Interviewer: The target is a PqqD family protein from Phytoactinopolyspora: MADSVPMADPSVREMEIDGDITLFHAATQTALVLNGTASDVWRLIDGERTLEEIVAALDQAYDADPETVRAGVDSALTQLREHGLLASGNSSISTNTSSGR

The starting design is an 85-residue minibinder: LKELIKRIFRLLRMLLLGELPPGVSPKEARKELREALKEFKRVVKELMKNGESEEERRYYEVVEEDEGKKSFFNNYIIRLPPENQ

Structure prediction before any mutation:
């Protein structure tokens, strides 16, 4: 699972204000205002970088202990996933509800 | 707080969903959003110092790691729930 590749949900809109990214998810009427560090994590989420690649890029930028950087990235991905901002399908494996009437 | 959050969401819809009224420039709307977000952060900081009410907690959440300089994901979550909720 450490090799997963996070990707932004295609419905999420974003804009940058003074270097800080604001994410907008209209369907849930939710906005996230990211600080500079959180914005850097979001900028690295491109559907091509794995978790390990994101951590490596941040480790170079912040000169911090790699385990500390990884823990922060894991927390960030968990938060983004909880608010529906990442494209993820692993929790939708149960499909037996399609015949509801 | 509620009115400020309604303004922020209106501006986000204008800028990101193409709901810009005639005669309103995108540059001015972006400037207003920047100012509204600054005001939001100031208001929330005061609420956290003075004790937020349960109603105010419906509209925002501050997400912070409490381990000092190890925090990489600090953000504000802003919600606009239905008025009767």
């Amino acid at each position: 699972m450490a090799d997963s590749v996070p990707m932004a949900d295609p419905s999420v809109r974003e804009m940058e204000i003074d270097g800080d990214i604001t994410l907008f998810h209209a369907a849930t009427q939710t906005a996230l205002v990211l600080n500079g560090t959180a914005s850097d994590v979001w900028r690295l989420i491109d559907g091509e970088r794995t978790l390990e690649e994101i951590v490596a890029a941040l480790d170079q930028a912040y000169d911090a202990d790699p385990e500390t950087v990884r823990a922060g990235v894991d927390s960030a991905l968990t938060q983004l996933r909880e608010h529906g901002l990442l494209a993820s399908g692993n929790s939708s494996i149960s499909t037996n509800t399609s015949s509801g009437r | 707080l509620k009115e400020l959050i309604k303004r922020i969401f209106r501006l986000l819809r204008m800028l990101l969903l193409g709901e810009l009224p005639p005669g309103v420039s995108p540059k001015e709307a972006r400037k207003e959003l920047r100012e509204a977000l600054k005001e939001f952060k100031r208001v929330v900081k005061e609420l956290m110092k003075n004790g937020e009410s349960e109603e105010e907690r419906r509209y925002y959440e501050v997400v912070e790691e409490d381990e000092g300089k190890k925090s990489f994901f600090n953000n504000y979550i802003i919600r606009l729930p239905p008025e009767n909720q």

Where do they meet?

Designer: The binder's second strand pairs with the target's backbone at Ala31, Val33 and Asn35. Its two helices cover target Met15, Ile17 and Phe24, while its first strand lies by target Ser75 and Gln79. All structures and outcomes here are computed, not measured, and reflect how a structure prediction model scores each variant's interface.

Interviewer: What does Leu12→Asn + Arg13→Lys + Phe72→Tyr do to the binder?

Designer: Leu12 and Arg13, in its first helix, touch target Phe24; second-strand Phe72 meets target Thr37, Tyr62, Val69 and Gly72. The predicted effect is negative. Asn12 trades the ring contact for hydrogen bonds, Lys13 adds a bond to target Gln29, and Tyr72 shifts toward target Ala64. Polar bonds may not repay the lost nonpolar contact.

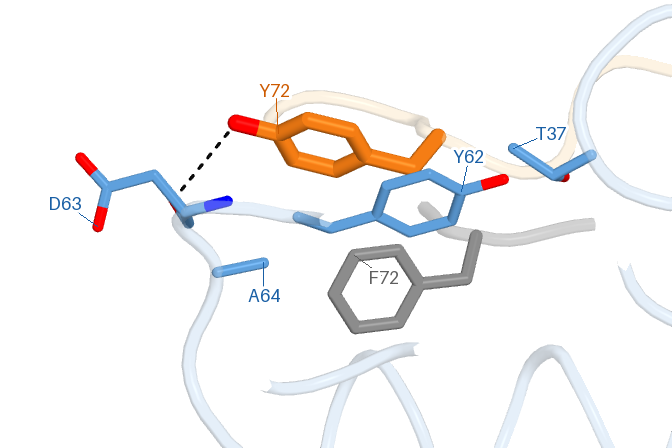
Phe72→Tyr near target Thr37, Tyr62 and Ala64, with the old side chain overlaid in gray, the new one orange and target residues blue. Only one of the repeated predictions is pictured each time, with dashes for its possible hydrogen bonds; some don't hold up in repeat predictions, and the text doesn't count them.

Interviewer: And Leu37→Phe + Lys70→Arg?

Designer: Second-helix Leu37 grazes target Ile17, Thr22 and Val33; second-strand Lys70 has no lasting partner. The pair is predicted to be harmless. Phe37 meets those three more fully, without evident benefit, and Arg70 stays free.

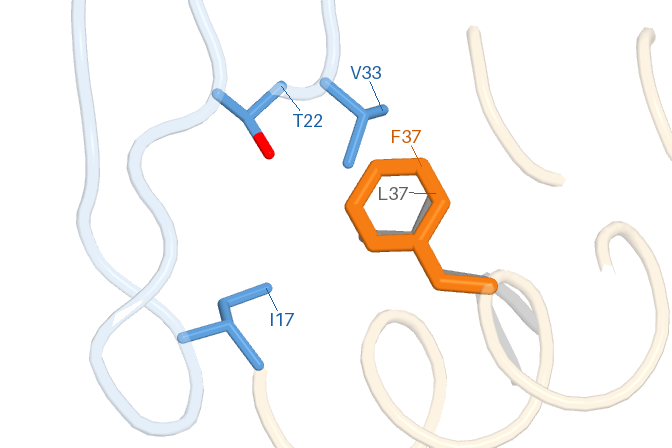
Leu37→Phe beside target Ile17, Thr22 and Val33.

Interviewer: What about Val63→Asn + Asn74→Glu?

Designer: First-strand Val63 touches target Gln79, and second-strand Asn74 pairs with target Asn35. Predicted binding is about the same. Asn63 adds a hydrogen bond to that glutamine, and Glu74 keeps the pairing, probably because it runs through the backbone.

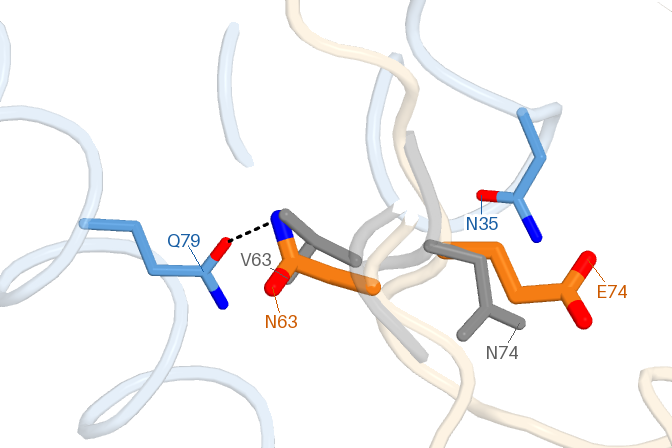
Asn74→Glu and Val63→Asn with target Asn35 and Gln79.

Interviewer: Suppose the candidate is Lys70→Pro + Asn74→Glu.

Designer: Lys70 is unengaged, while Asn74 bonds to target Asn35. The predicted effect is neutral. Proline finds no steady partner, and glutamate preserves the backbone bond.

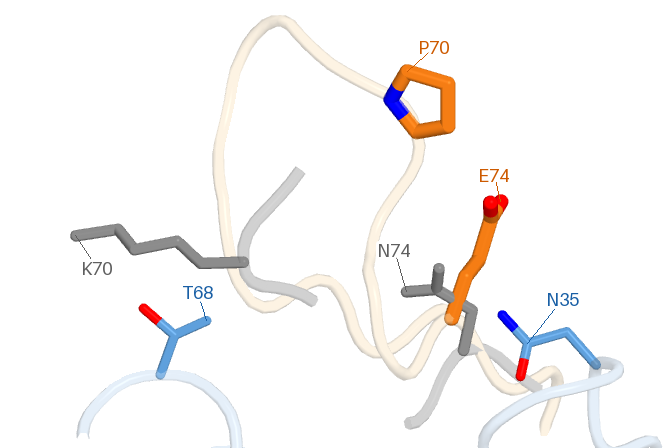
Asn74→Glu and Lys70→Pro with target Asn35 and Thr68.

Interviewer: How does Ser71→Pro + Asn75→Thr fare?

Designer: On the second strand, Ser71 brushes target Thr37 and Asn75 rests against target Leu34. This candidate is predicted to bind better and becomes the running best, so both edits carry forward. Thr75 reaches target Leu32 as well as Leu34, while Pro71 has no stable contact. Threonine's methyl group and preference for strands may suit those leucines, though proline could also contribute by stiffening the chain.

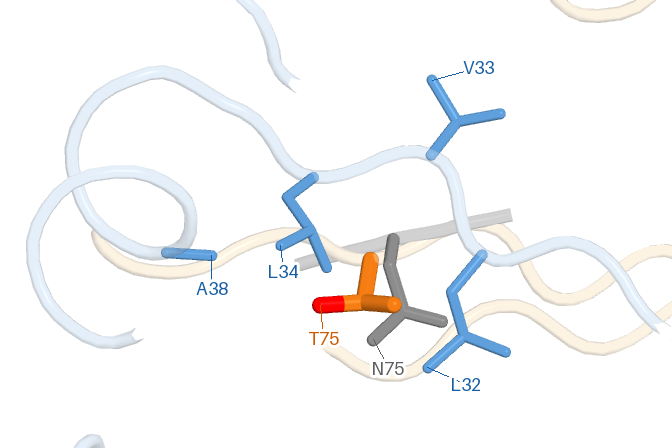
Asn75→Thr beside target Leu32 and Leu34.

Interviewer: From there, what does Phe72→Arg + Ile77→Val do?

Designer: Phe72 now touches target Thr37, Tyr62, Ala64 and Thr68; Ile77, along the same strand, touches target Leu32, Gln79 and His83. The score hardly moves. Arg72 retains only the backbone bonds, and Val77 loses the glutamine. Binder Pro71 settles against target Tyr62 and Val69, perhaps compensating for the missing ring.

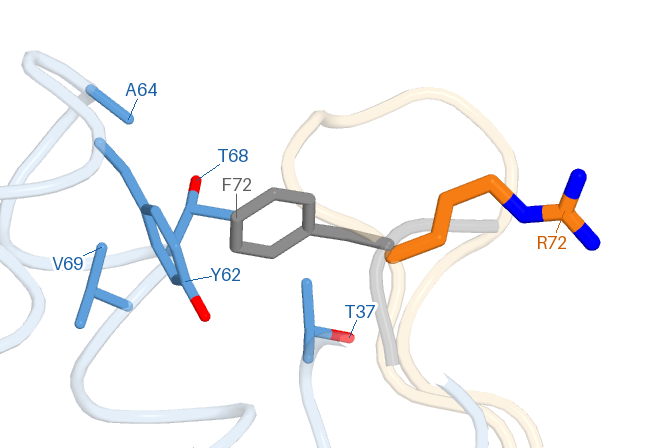
Phe72→Arg near target Thr37, Tyr62 and Thr68.

Interviewer: And Arg34→Tyr + Tyr76→His + Ile77→Arg?

Designer: Second-helix Arg34 meets target Ile17 and Asp18, Tyr76 pairs with target Val33, and Ile77 covers target Leu32, Gln79 and His83. The edits are predicted to destabilize the complex greatly. Tyr34 and His76 keep their partners; Arg77 exchanges target Gln79 for Thr30 and hydrogen-bonds to the histidine. A charge beside the leucine may be costly, but the cause isn't isolated.

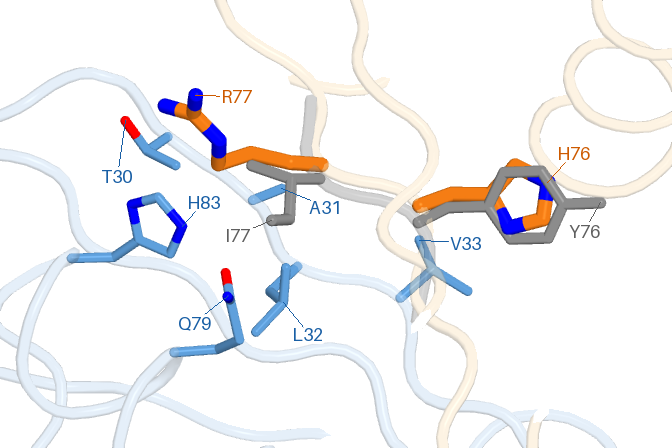
Ile77→Arg and Tyr76→His near target Leu32, Val33 and His83.

Interviewer: What happens with Phe73→Met + Tyr76→Gln?

Designer: Second-strand Phe73 nestles among target Thr37, Ala38, Val41, Val69 and Gly72, and Tyr76 pairs with target Val33. The candidate is inferior by the score. The binder shifts, with Met73 touching target Thr37 and Tyr62, and Gln76 pairing with target Asn35 instead. Losing the rings may let the strand slip.

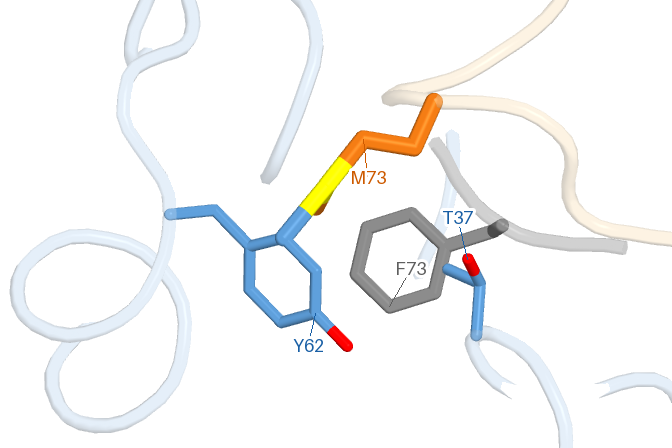
Phe73→Met near target Thr37 and Tyr62, with the old binder overlaid on the new pose.

Interviewer: How about Leu12→Pro + Arg13→Lys + Leu17→Lys?

Designer: All three originals touch target Phe24, and loop residue Leu17 also reaches the target's Arg13. The combination is predicted to be harmful. Pro12 contacts target Met15 and Phe24, but neither lysine holds a partner. Proline may distort the helix, and thinner coverage of the ring probably matters too.

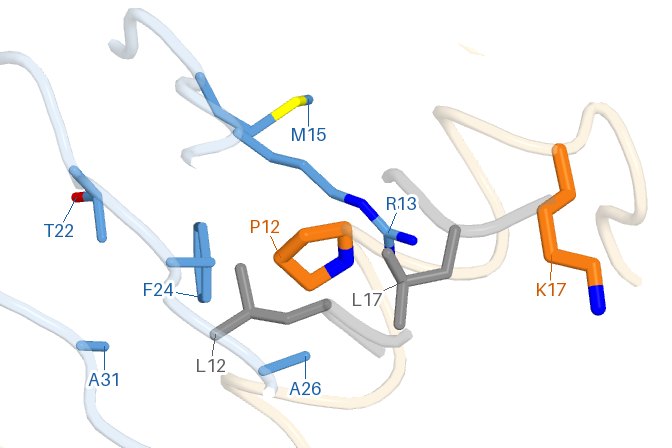
Leu12→Pro and Leu17→Lys near target Arg13, Met15 and Phe24.

Interviewer: And Leu12→Thr + Leu80→Gln?

Designer: Leu12 leans on target Phe24, and loop residue Leu80 pairs with target Gln29. This is predicted to bind worse. Both contacts survive, and Thr12 adds target Met15 and Ala31, so the contacts offer no clear explanation. Threonine may suit the helix less well.

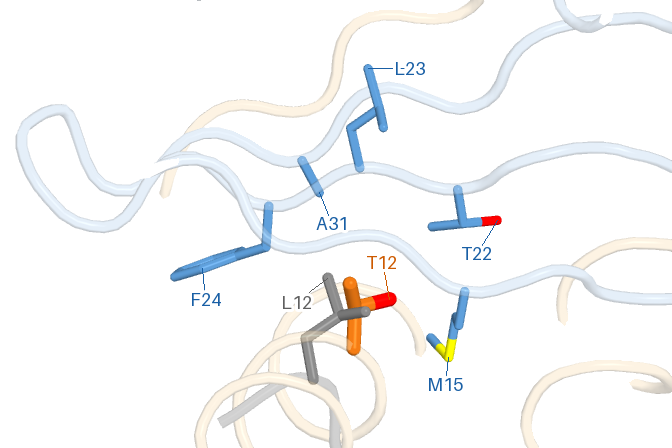
Leu12→Thr among target Met15, Phe24 and Ala31.

Interviewer: What follows from Phe9→Leu + Arg30→Asn + Phe73→His?

Designer: First-helix Phe9 touches target Phe24, Gln29 and Thr30, second-helix Arg30 meets target Met15, and Phe73 fills the pocket by target Val41. The predicted effect is strongly negative. Leu9 keeps only the phenylalanine, Asn30 scarcely reaches the methionine, and His73 has just a backbone bond to target Asn35. Lost packing at several sites probably adds up.

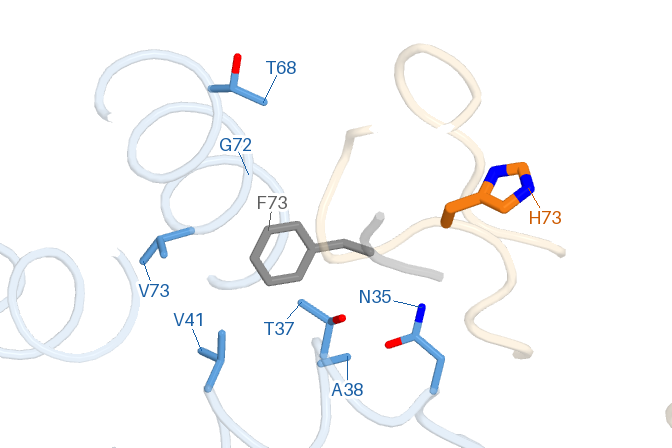
Phe73→His near target Asn35, Ala38 and Val41.

Interviewer: Take Leu15→Ala + Leu16→Ile + Asp66→Ala.

Designer: Both first-helix leucines touch target Met15, with Leu16 also meeting target Arg13, Glu14 and Phe24; first-strand Asp66 skims target Thr68. The edits are predicted to be harmless. Ile16 loses target Glu14 and Phe24, but it and Ala15 still cover the methionine, which may suffice. Ala66 remains peripheral.

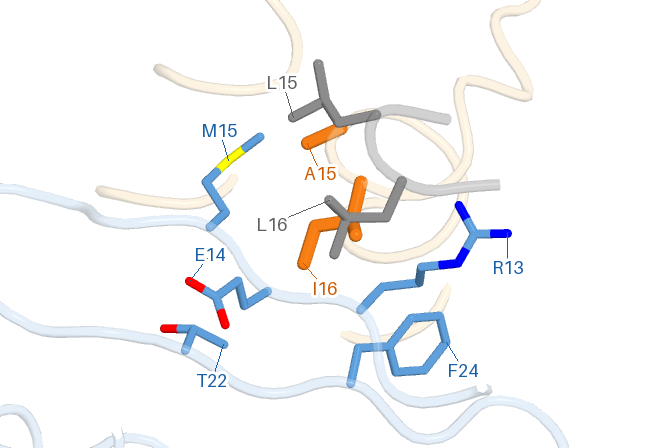
Leu16→Ile and Leu15→Ala near target Arg13, Met15 and Phe24.

Interviewer: What of Leu17→Lys + Phe73→Arg + Asn74→Tyr?

Designer: Leu17 touches target Arg13 and Phe24, Phe73 occupies its pocket, and Asn74 pairs with target Asn35. This candidate is predicted to bind far worse. Lys17 disengages, Arg73 forms a salt bridge with target Asp20 instead, and Tyr74 loses the pairing. One charge pair apparently cannot replace so much.

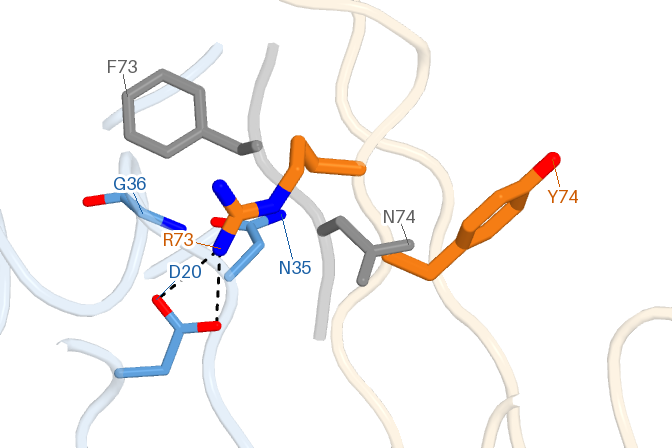
Phe73→Arg and Asn74→Tyr near target Asp20 and Asn35, with the old binder overlaid.

Interviewer: And Leu12→Ala + Asp66→Glu + Phe73→Tyr?

Designer: Leu12 contacts target Phe24, Asp66 grazes target Thr68, and Phe73 sits in the pocket. The predicted effect is negative. Ala12 keeps its partner, Glu66 has none, and Tyr73 loses the pocket contacts while bonding through its backbone to target Asn35. The largely nonpolar pocket may not accommodate a hydroxyl.

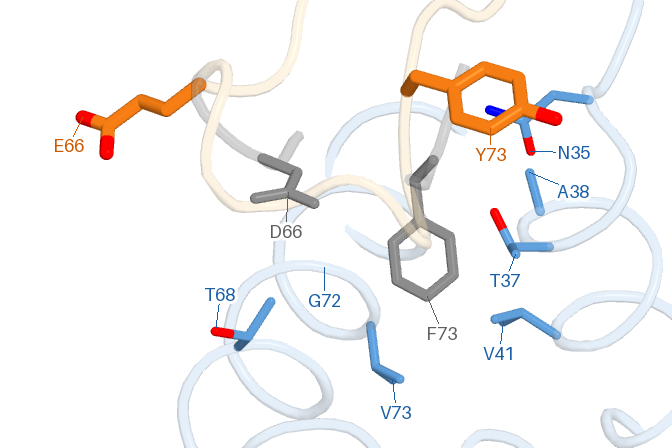
Phe73→Tyr and Asp66→Glu near target Asn35, Val41 and Thr68.

Interviewer: How does Glu65→Gly + Asn74→Glu + Ile77→Val compare?

Designer: First-strand Glu65 touches target Gly72 and Ser75, Asn74 meets target Asn35, and Ile77 spans target Leu32, Gln79 and His83. It scores about level with the running best. Gly65 gains a backbone bond to the glycine, Glu74 stays paired, and Val77 retains only the leucine. Gains and losses may cancel.

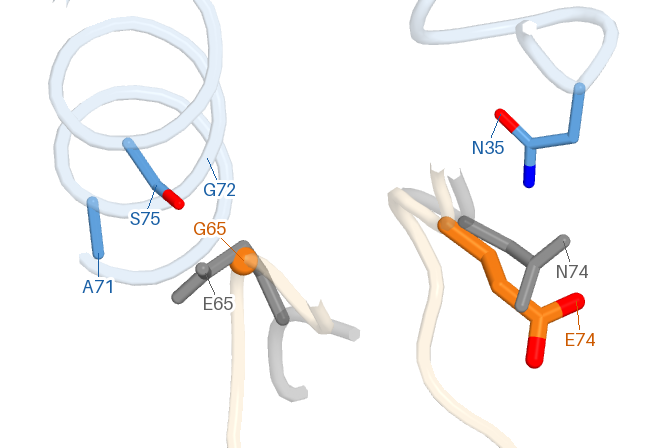
Asn74→Glu and Glu65→Gly with target Asn35, Gly72 and Ser75.

Interviewer: What about Phe73→Leu + Thr75→Ser + Ile78→Leu?

Designer: Phe73 fills the pocket, Thr75 touches target Leu32 and Leu34, and second-strand Ile78 pairs with target Ala31. The set is predicted to destabilize the complex. Leu73 reaches only target Ala38 and Ala76, Ser75 loses target Leu32, and Leu78 stays paired. The smaller side chains at 73 and 75 probably leave gaps.

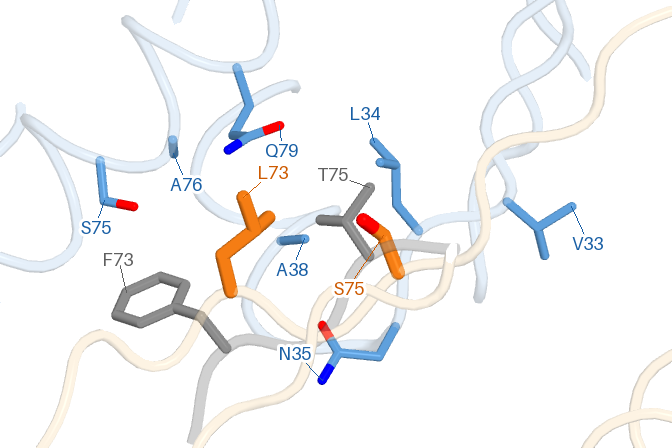
Phe73→Leu and Thr75→Ser near target Leu34, Ala38 and Ala76.

Interviewer: And Ile77→Thr + Ile78→Leu?

Designer: Ile77 lies against target Leu32, Gln79 and His83, while Ile78 bonds to target Ala31. The pair is inferior by the score. Thr77 loses the glutamine and hydrogen-bonds to the histidine; Leu78 adds packing against the alanine. As with arginine, polarity at 77 may be unwelcome despite the new bond.

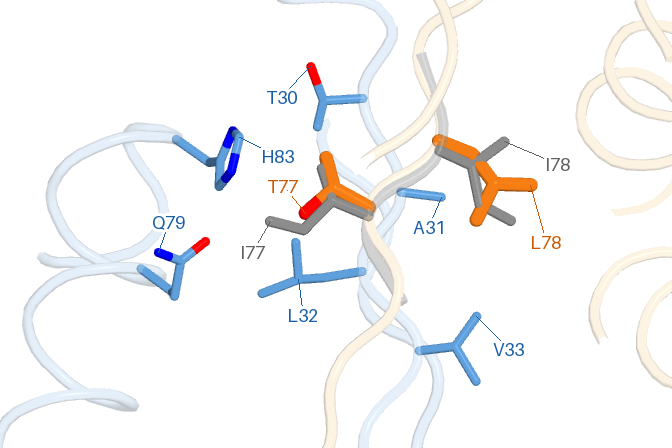
Ile77→Thr and Ile78→Leu beside target Ala31, Leu32 and His83.

Interviewer: What does Arg30→Tyr + Arg34→Leu + Val63→Ser give?

Designer: Arg30 touches target Met15, Arg34 target Ile17 and Asp18, and Val63 target Gln79. The edits are predicted to be harmful. Those contacts persist, with new hydrogen bonds from Tyr30 to the aspartate's backbone and Ser63 to the glutamine. Some contacts with target Arg13 disappear, but that also happens in a neutral candidate, so the reason is unclear.

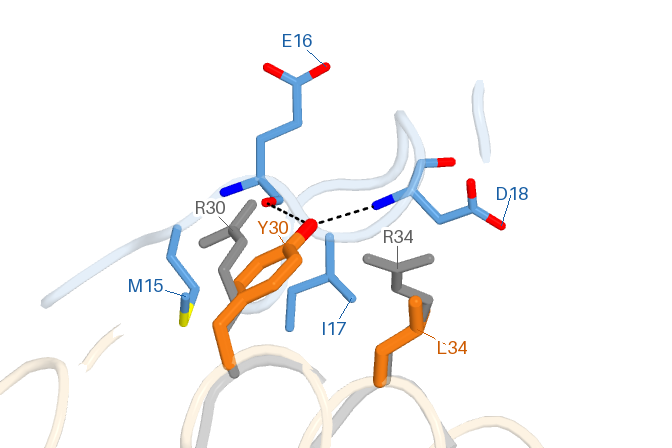
Arg30→Tyr and Arg34→Leu near target Met15, Ile17 and Asp18.

Interviewer: And Asp66→Arg + Asn74→Glu + Ile78→Leu?

Designer: Asp66 brushes target Thr68, while Asn74 and Ile78 pair with target Asn35 and Ala31. The predicted effect is positive, making this the running best. The new residues keep the same contacts, and binder Leu12 gains target Thr22, which also occurs in inferior candidates. Arg66 might complement the acidic target at a distance, but the contacts don't explain the gain or single out an edit.

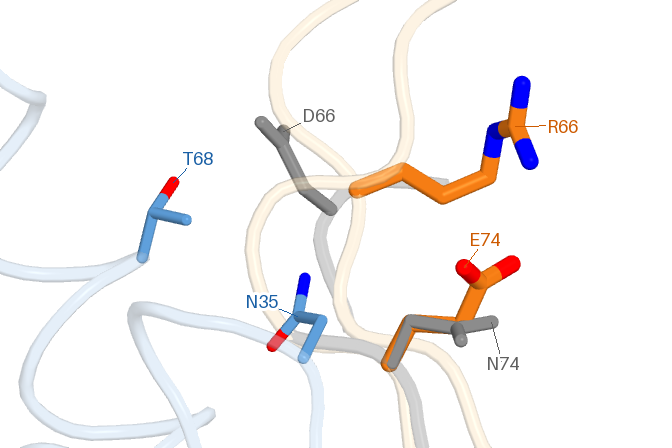
Asn74→Glu and Asp66→Arg with target Asn35 and Thr68.

Interviewer: Which design is best overall?

Designer: The one carrying Asp66→Arg + Ser71→Pro + Asn74→Glu + Asn75→Thr + Ile78→Leu. It is predicted to bind far better than the start, with a confidently modelled interface: LKELIKRIFRLLRMLLLGELPPGVSPKEARKELREALKEFKRVVKELMKNGESEEERRYYEVVEEREGKKPFFETYILRLPPENQ

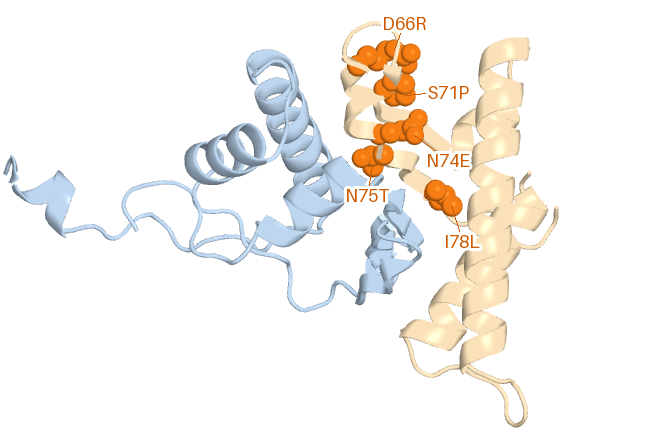
The final complex, with the target pale blue, the binder pale orange and side chains changed from the start as orange spheres.

Interviewer: So what does this target want from a binder?

Designer: The predictions favor a strand whose backbone, at binder positions 74, 76, 78 and the following loop's 80, pairs with target Asn35, Val33, Ala31 and Gln29. Along it they favor phenylalanine at 73 for the pocket, threonine at 75 against the target's leucines, and a branched nonpolar residue at 77. On the first helix, they favor keeping Phe9, Leu12 and neighboring Leu17 around target Phe24. Binder positions 70 and 72 look more tolerant, and 74 accepts glutamate.

They argue against replacing binder Phe73 or Leu12, or making 77 polar: every such candidate scores worse, although each carries other edits too. Extra hydrogen bonds and salt bridges appear to be poor substitutes for that nonpolar fit.